# Fitting a nanobody to a greasy, acidic surface

The site on this phosphopantetheine-binding protein from Alphaproteobacteria poses a mixed chemical problem. Its helices display leucines and methionines, with aspartates and glutamates close by. A binder has to cover nonpolar surface while coping with charged groups that are costly to take out of water.

All structures and outcomes here are computed, so gains and losses reflect predictions rather than measured affinities.

Target sequence: MSAVTADDVRAVLAEFLNATHGDGAYSPADLADDCDLLLSGMIDSLGMLSLVETLQQRFGEELDFEELDPEDMTVVGPLASFVVERVAG

Starting nanobody: EVQLLESGGGLVQPGGSLRLSCAASGRTFSIYVQAWFRQAPGKERELVSEIMRSGGTKYADSVKGRFTISRDNSKNTLYLQMNSLKPEDTAVYYCNALSVVGGGLVLYWGQGTLVTVSS

In silico complex, binder last:
Amino acid sequence: MSAVTADDVRAVLAEFLNATHGDGAYSPADLADDCDLLLSGMIDSLGMLSLVETLQQRFGEELDFEELDPEDMTVVGPLASFVVERVAG
Amino acid sequence: EVQLLESGGGLVQPGGSLRLSCAASGRTFSIYVQAWFRQAPGKERELVSEIMRSGGTKYADSVKGRFTISRDNSKNTLYLQMNSLKPEDTAVYYCNALSVVGGGLVLYWGQGTLVTVSS
């Protein structure tokens, strides 16, 4: 079982945002646990779809996002915790 | 599965108003984010506004203060109130719905409704 941490997930989120926008402005420090990726304007509904696909590719296609409350899916902390818990389990 | 149907587009003079509707049917309880996008001739589709299940909203800078997104859950209908319309608002307007289905996200689109702002 690999030791995936919340910081590992934040790094992937930052990498995704930088690749998607092409501006290179995001660091893991910009992704606080209470940061809402949609409300902040960092992504839109199209970006959220791509992000979920990226997380499944990087951390496991068996990640079942129906298990995560939809309101939490856009929030960095709950999202990272969900990924960590499912990879660890 | 979700089906989306837009209505309310038309021809309007600069400074005028229109209200777009997007009726949703099917598995509407699985809808997580609803949005309006638009595509002007020769341009890429761009976000206009979105509303989350919680009620949180977001607007493109070009429409803030002029457009208002709202939702009537009893009718499963998304609205876009467009005031102070300008020629640069001319586009086909699409609604979409981001749904949680089968362990992932699925994005559904309507067919679009044309808005023309012209003197």

Numbering is sequential along each chain, not by an antibody scheme, and residues belong to the nanobody unless assigned to the target. Each variant is built on the running best and compared with it, and only a predicted gain carries mutations forward.

## CDR1, CDR2 and the flanks of CDR3

The variant p.Tyr32Lys + p.Leu98Phe gives a predicted loss. In the starting design, Tyr32 in CDR1 rests on target Pro70, and Leu98 in CDR3 lies against target Ser45 and Met48. The variant cannot be placed reliably on the target, and the effects of new charge and added bulk cannot be separated.

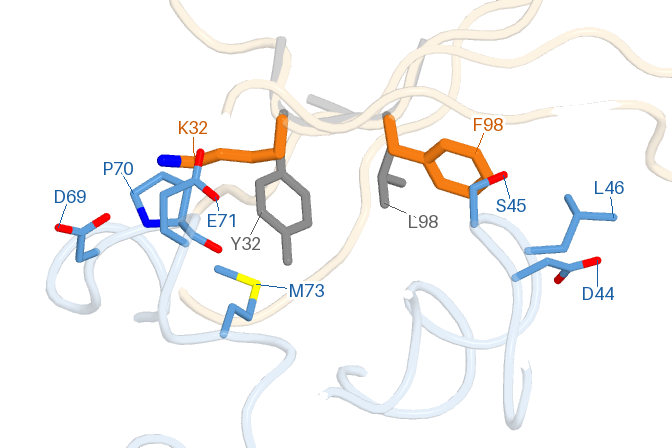
Mutations p.Tyr32Lys + p.Leu98Phe are overlaid on the earlier pose near target Ser45 and Pro70, with old side chains gray, new ones orange and target residues blue. Dashes in these pictures mark polar contacts in a single prediction; the text counts only contacts that most of the models share.

In CDR2, p.Met52Lys brings a large predicted gain and becomes the running best. Methionine packs against target Leu38 and Leu39. Lysine keeps that packing, adds salt bridges to target Asp36 and Glu71, and hydrogen-bonds to the target's Thr74 and Glu71 backbone. It probably suits this spot because its hydrocarbon stem covers the leucines while its charged tip satisfies the acids.

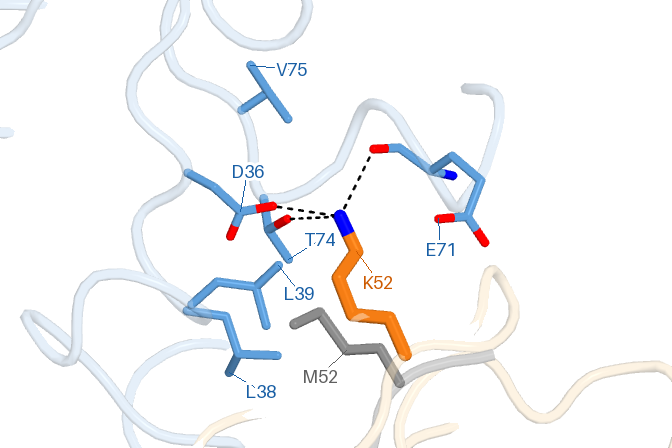
Mutation p.Met52Lys is shown with target Asp36, Leu38, Leu39, Glu71 and Thr74.

With p.Leu107Phe, the result is a large predicted loss. Leu107 in CDR3 sits against target Leu46, whereas the phenylalanine variant has no dependable modelled placement. A broad, rigid ring may fit this helix surface poorly, even though it is hydrophobic.

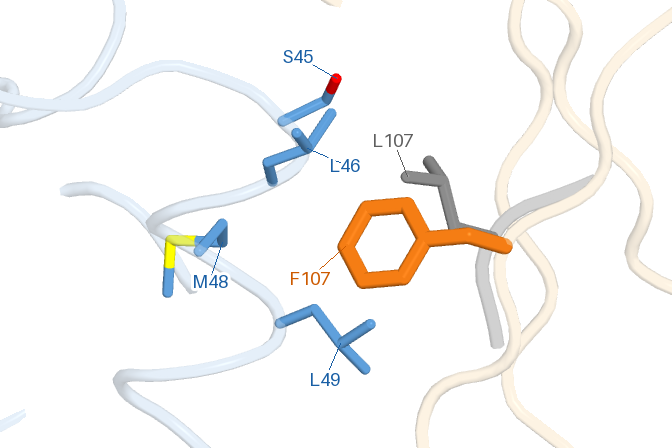
Mutation p.Leu107Phe is overlaid on the earlier pose beside target Leu46 and Leu49.

The pair p.Ala35Ile + p.Gly103Asp also produces a large predicted loss. Ala35 in CDR1 only grazes target Ser45, while the backbone of Gly103 in CDR3 hydrogen-bonds to the target's Gln56 and Phe65 backbone. No trustworthy arrangement emerges for the variant. Crowding by isoleucine or repulsion between aspartate and nearby target acids could be responsible.

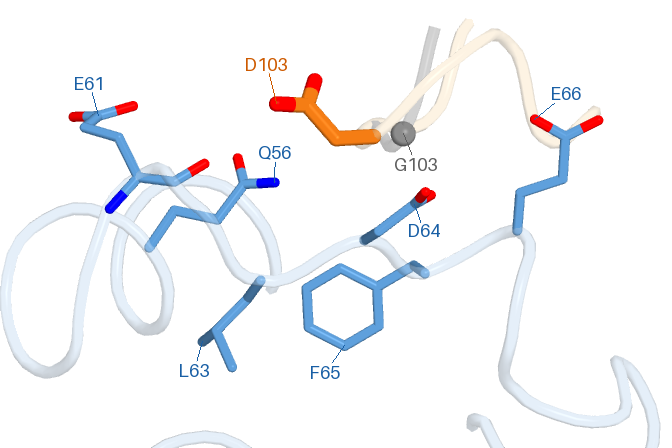
Mutation p.Gly103Asp appears among target Gln56, Glu61, Asp64, Phe65 and Glu66.

## CDR2 and the tip of CDR3

Mutation p.Ser54Asn leaves the prediction essentially unchanged, so serine stays. Either residue at this CDR2 position touches target Glu71 and hydrogen-bonds to it through both backbone and side chain. The amide seems merely to repeat the hydroxyl's job, while elsewhere Leu98 loses contact with target Ser45.

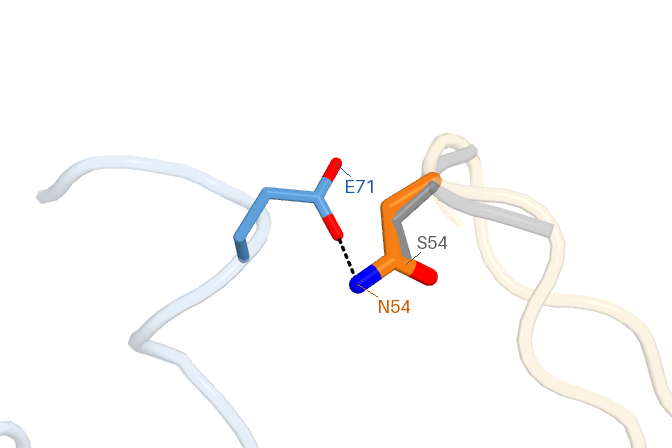
Mutation p.Ser54Asn is drawn beside target Glu71.

For p.Thr57Tyr, there is neither a clear predicted gain nor a loss. Threonine at this CDR2 position scarcely reaches target Leu39, and tyrosine does no more. The larger side chain apparently finds no extra surface to cover.

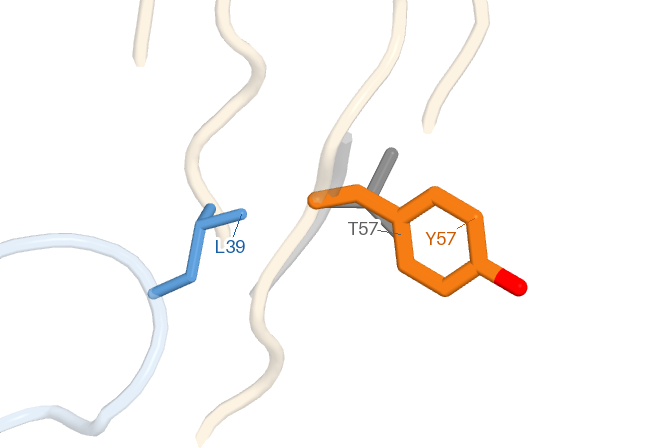
Mutation p.Thr57Tyr is shown near target Leu39.

The variant p.Tyr32Glu + p.Gly102Met comes out about level with the running best. Glutamate retains tyrosine's contact with target Pro70. In CDR3, position 102 goes from brushing target Glu66 to forming a backbone hydrogen bond with it, but Gly103 loses its bond to target Phe65. These changes may offset one another.

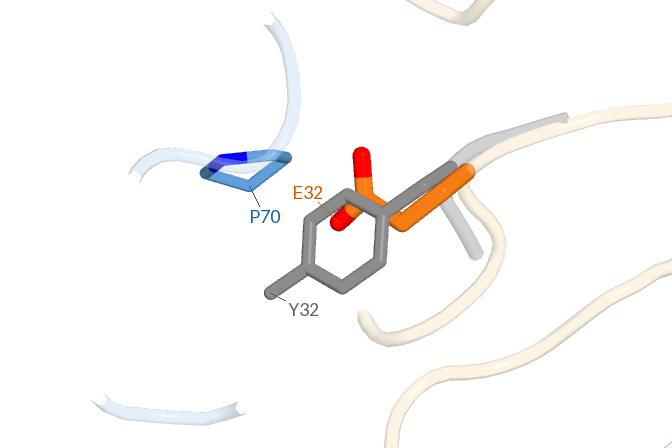
Mutation p.Tyr32Glu appears with target Pro70.

Combining p.Lys52Leu + p.Gly103Ser leads to a predicted loss. Leucine still covers target Leu38 and Leu39 but gives up lysine's salt bridges and hydrogen bonds. Ser103 preserves glycine's backbone bonds and adds contact with target Asp64. Removal of the lysine is the likelier cause, although this pair does not isolate it.

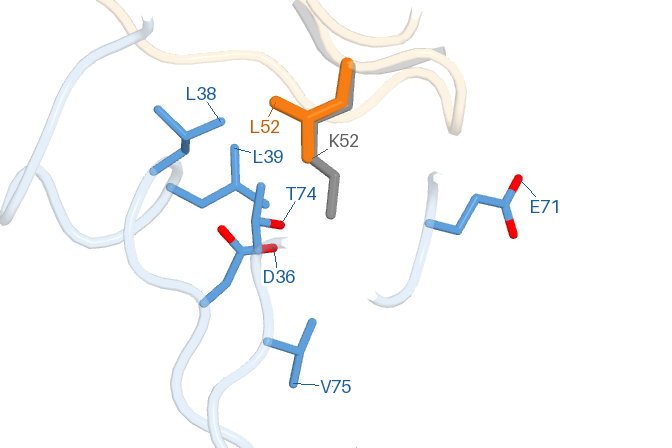
Mutation p.Lys52Leu is shown with target Asp36, Leu38, Leu39 and Glu71.

## CDR3 along the target's helices

Mutation p.Leu107Met registers a predicted loss. Methionine keeps leucine's contact with target Leu46 and also reaches target Ser45, but Leu98 comes away from target Met48. Together with the phenylalanine result, this suggests that shape matters at position 107 as well as hydrophobicity.

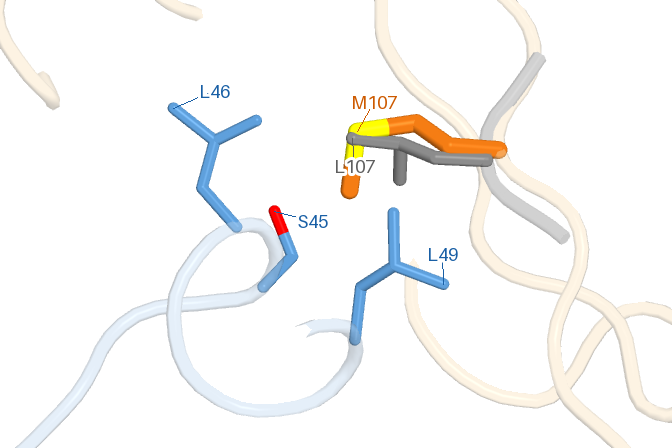
Mutation p.Leu107Met is drawn with target Ser45, Leu46 and Leu49.

The pair p.Lys58Asn + p.Leu105Val yields a predicted gain, and both mutations join the running best. In CDR2, position 58 keeps contact with target Leu39 and lets go of target Gly41. In CDR3, position 105 keeps target Leu49 and Val52 but releases target Met48 and Met73.

New packing appears elsewhere: Lys52 against target Glu71, Val100 against target Phe65, and Leu107 against target Ser45. Glu50 also no longer sits close to the like charge of target Asp44. The smaller side chains may let the interface settle, but neither mutation can be credited alone.

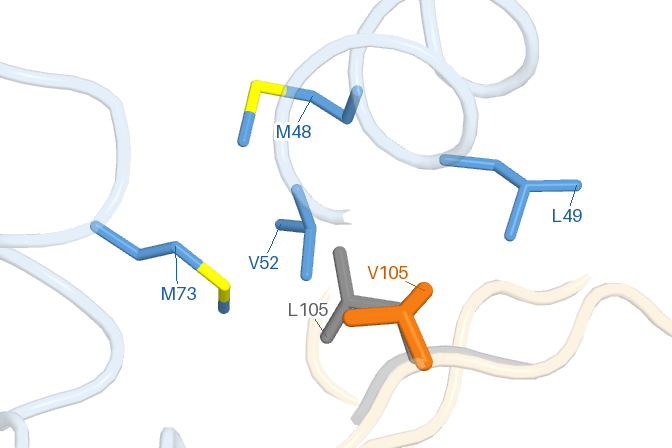
Mutation p.Leu105Val appears with target Met48, Leu49, Val52 and Met73.

Introducing p.Leu98Tyr causes a large predicted loss. Leucine lies by target Ser45 and Met48, and with tyrosine the model finds no convincing complex. The earlier variant containing Phe98 also lacks one, so this space may be too tight for an aromatic ring.

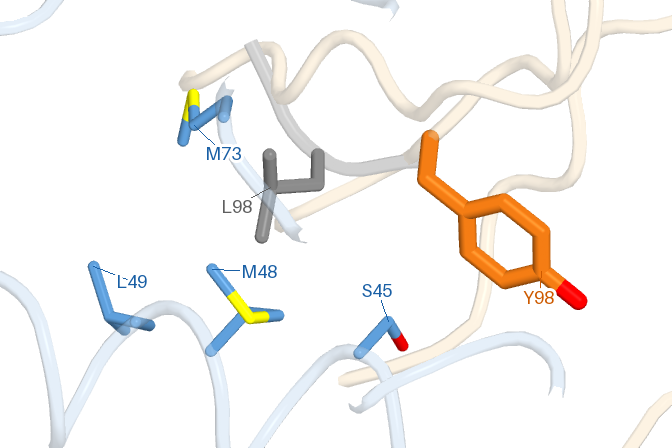
Mutation p.Leu98Tyr is shown with target Ser45, Met48, Leu49 and Met73.

Further along CDR3, p.Val100Phe is a predicted loss. Valine touches target Phe65, Glu66 and Met73. Phenylalanine instead lies on target Pro70 and Met73, and Tyr32 loses its own contact with that methionine. The ring seems to compete with a neighbour while abandoning valine's place.

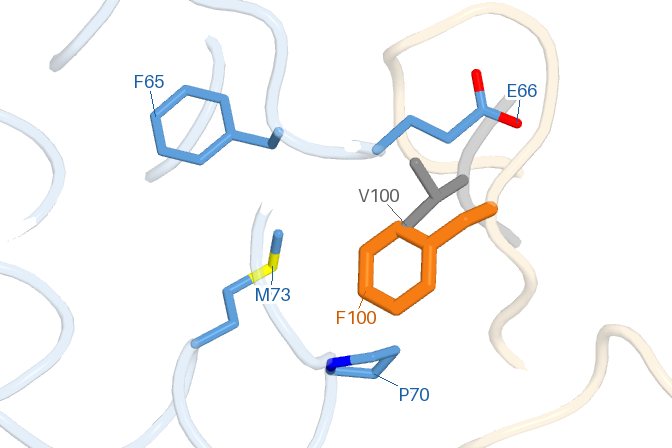
Mutation p.Val100Phe is drawn among target Phe65, Glu66, Pro70 and Met73.

## The target's stretch from Gln56 to Met73

Mutation p.Gly104Arg delivers a predicted gain and is carried forward. Glycine at this CDR3 position hardly meets target Gln56. Arginine hydrogen-bonds to it and forms a salt bridge with target Glu61, while Gly103 adds a backbone bond to target Glu66. The long, positive side chain probably helps by reaching an acid that glycine cannot.

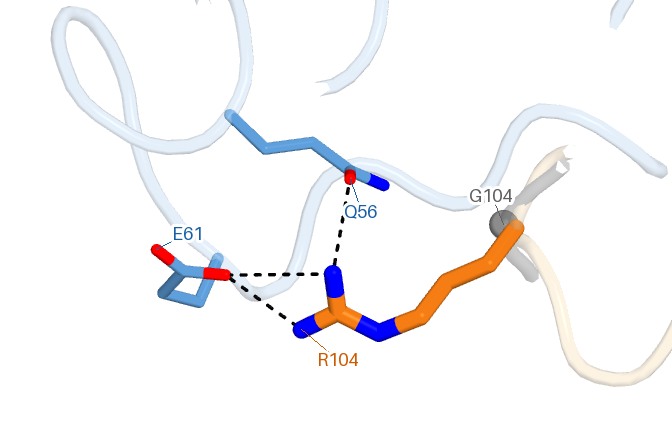
Mutation p.Gly104Arg appears beside target Gln56 and Glu61.

On this new running best, p.Ser54Asn gives a predicted loss. Its contacts with target Glu71 again match serine's, but Arg104 loses its links to target Gln56 and Glu61, and Gly103 its bond to target Phe65. Local contacts do not explain these distant changes. A mutation that is neutral in one background need not be so in another.

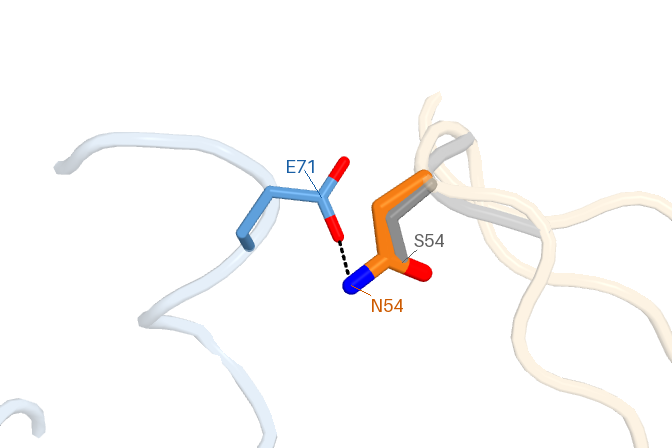
Mutation p.Ser54Asn is shown next to target Glu71.

With p.Val100Leu comes a predicted loss. Leucine keeps valine's contacts with target Phe65 and Glu66 and also touches target Met73. However, Tyr32 loses that methionine, as it does with Phe100, and Gly103 loses its bond to target Phe65. Extra bulk here appears to disturb neighbouring interactions.

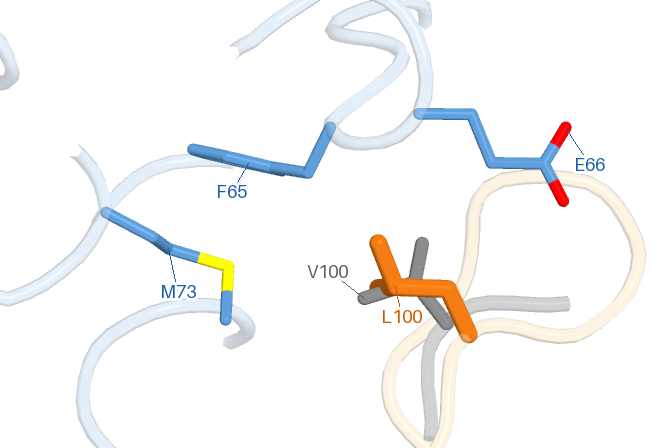
Mutation p.Val100Leu is drawn with target Phe65, Glu66 and Met73.

## The CDR1 and CDR2 face

The variant p.Gln34Glu + p.Glu50Asp earns a predicted gain and becomes the running best. Position 34 in CDR1 has no stable target contact before or after. In CDR2, Glu50 touches target Leu38 and Asp44 and hydrogen-bonds to the backbone of target Ser45, whereas Asp50 keeps only the leucine contact. A shorter acid might ease repulsion from target Asp44, but the contacts do not clearly explain the gain, and neither mutation is tested alone.

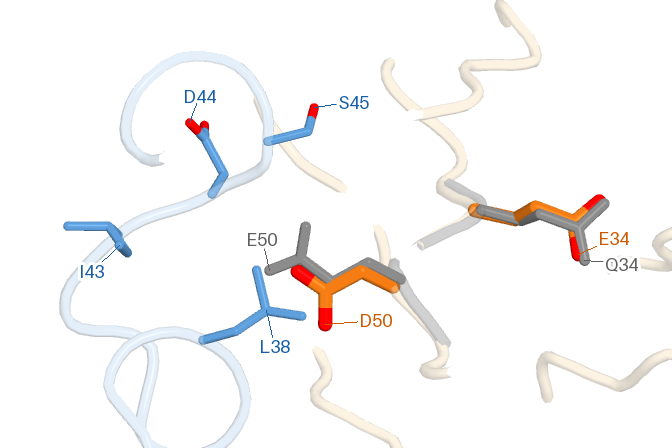
Mutations p.Gln34Glu + p.Glu50Asp appear with target Leu38, Asp44 and Ser45.

In CDR1, p.Tyr32Leu results in a predicted loss. Both side chains rest on target Pro70 and Met73, yet Gly103 loses its bonds to target Gln56 and Phe65, and Arg104 its bond to target Gln56. The cost may be indirect, through CDR3. Since the earlier pair containing Glu32 is neutral, a ring is not clearly required.

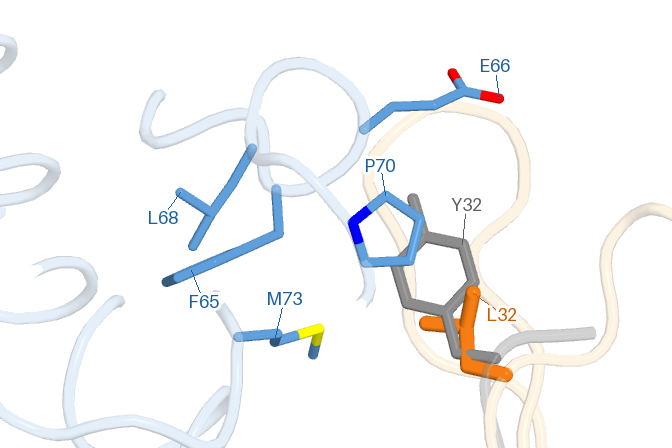
Mutation p.Tyr32Leu is shown with target Phe65, Pro70 and Met73.

Mutation p.Lys52Phe incurs a large predicted loss. The ring covers target Leu38 and Leu39 but cannot replace lysine's polar bonds to target Asp36, Glu71 and Thr74. Val33 and Asp50 also come away from target Leu38. Methionine, leucine and phenylalanine all reach the same leucines, so lysine's advantage most likely lies in its charged tip.

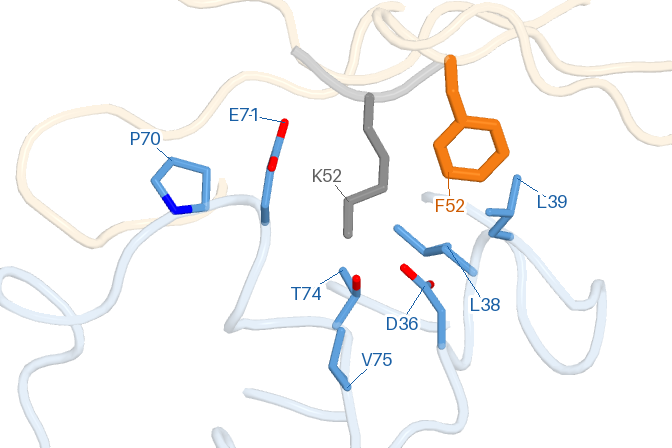
Mutation p.Lys52Phe is drawn with target Asp36, Leu38, Leu39, Glu71 and Thr74.

## The whole interface

The overall best design carries p.Gln34Glu + p.Glu50Asp + p.Met52Lys + p.Lys58Asn + p.Gly104Arg + p.Leu105Val. It shows a large predicted gain over the start, and its interface is modelled with confidence.

Final nanobody: EVQLLESGGGLVQPGGSLRLSCAASGRTFSIYVEAWFRQAPGKERELVSDIKRSGGTNYADSVKGRFTISRDNSKNTLYLQMNSLKPEDTAVYYCNALSVVGGRVVLYWGQGTLVTVSS

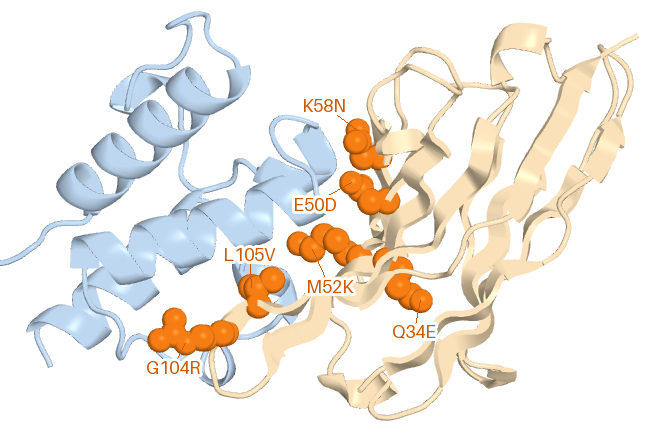
The final complex has the target in pale blue and the nanobody in pale orange, with side chains that differ from the start as orange spheres.

The predictions favor long, positive side chains where they can reach the target's acids: above all Lys52 at target Asp36 and Glu71, and also Arg104 at target Glu61. Along the helices they favor modest aliphatic side chains, namely Leu98, Val100 and Leu107. Tyr32 covers target Pro70 and Met73, while Ser54 and the Gly103 backbone supply hydrogen bonds. Asn58 with Val105, and Glu34 with Asp50, are supported only as pairs.

The predictions disfavor a purely nonpolar residue at 52, aromatic rings at 98, 100 or 107, and even conservative swaps that cost CDR3 its packing or hydrogen bonds.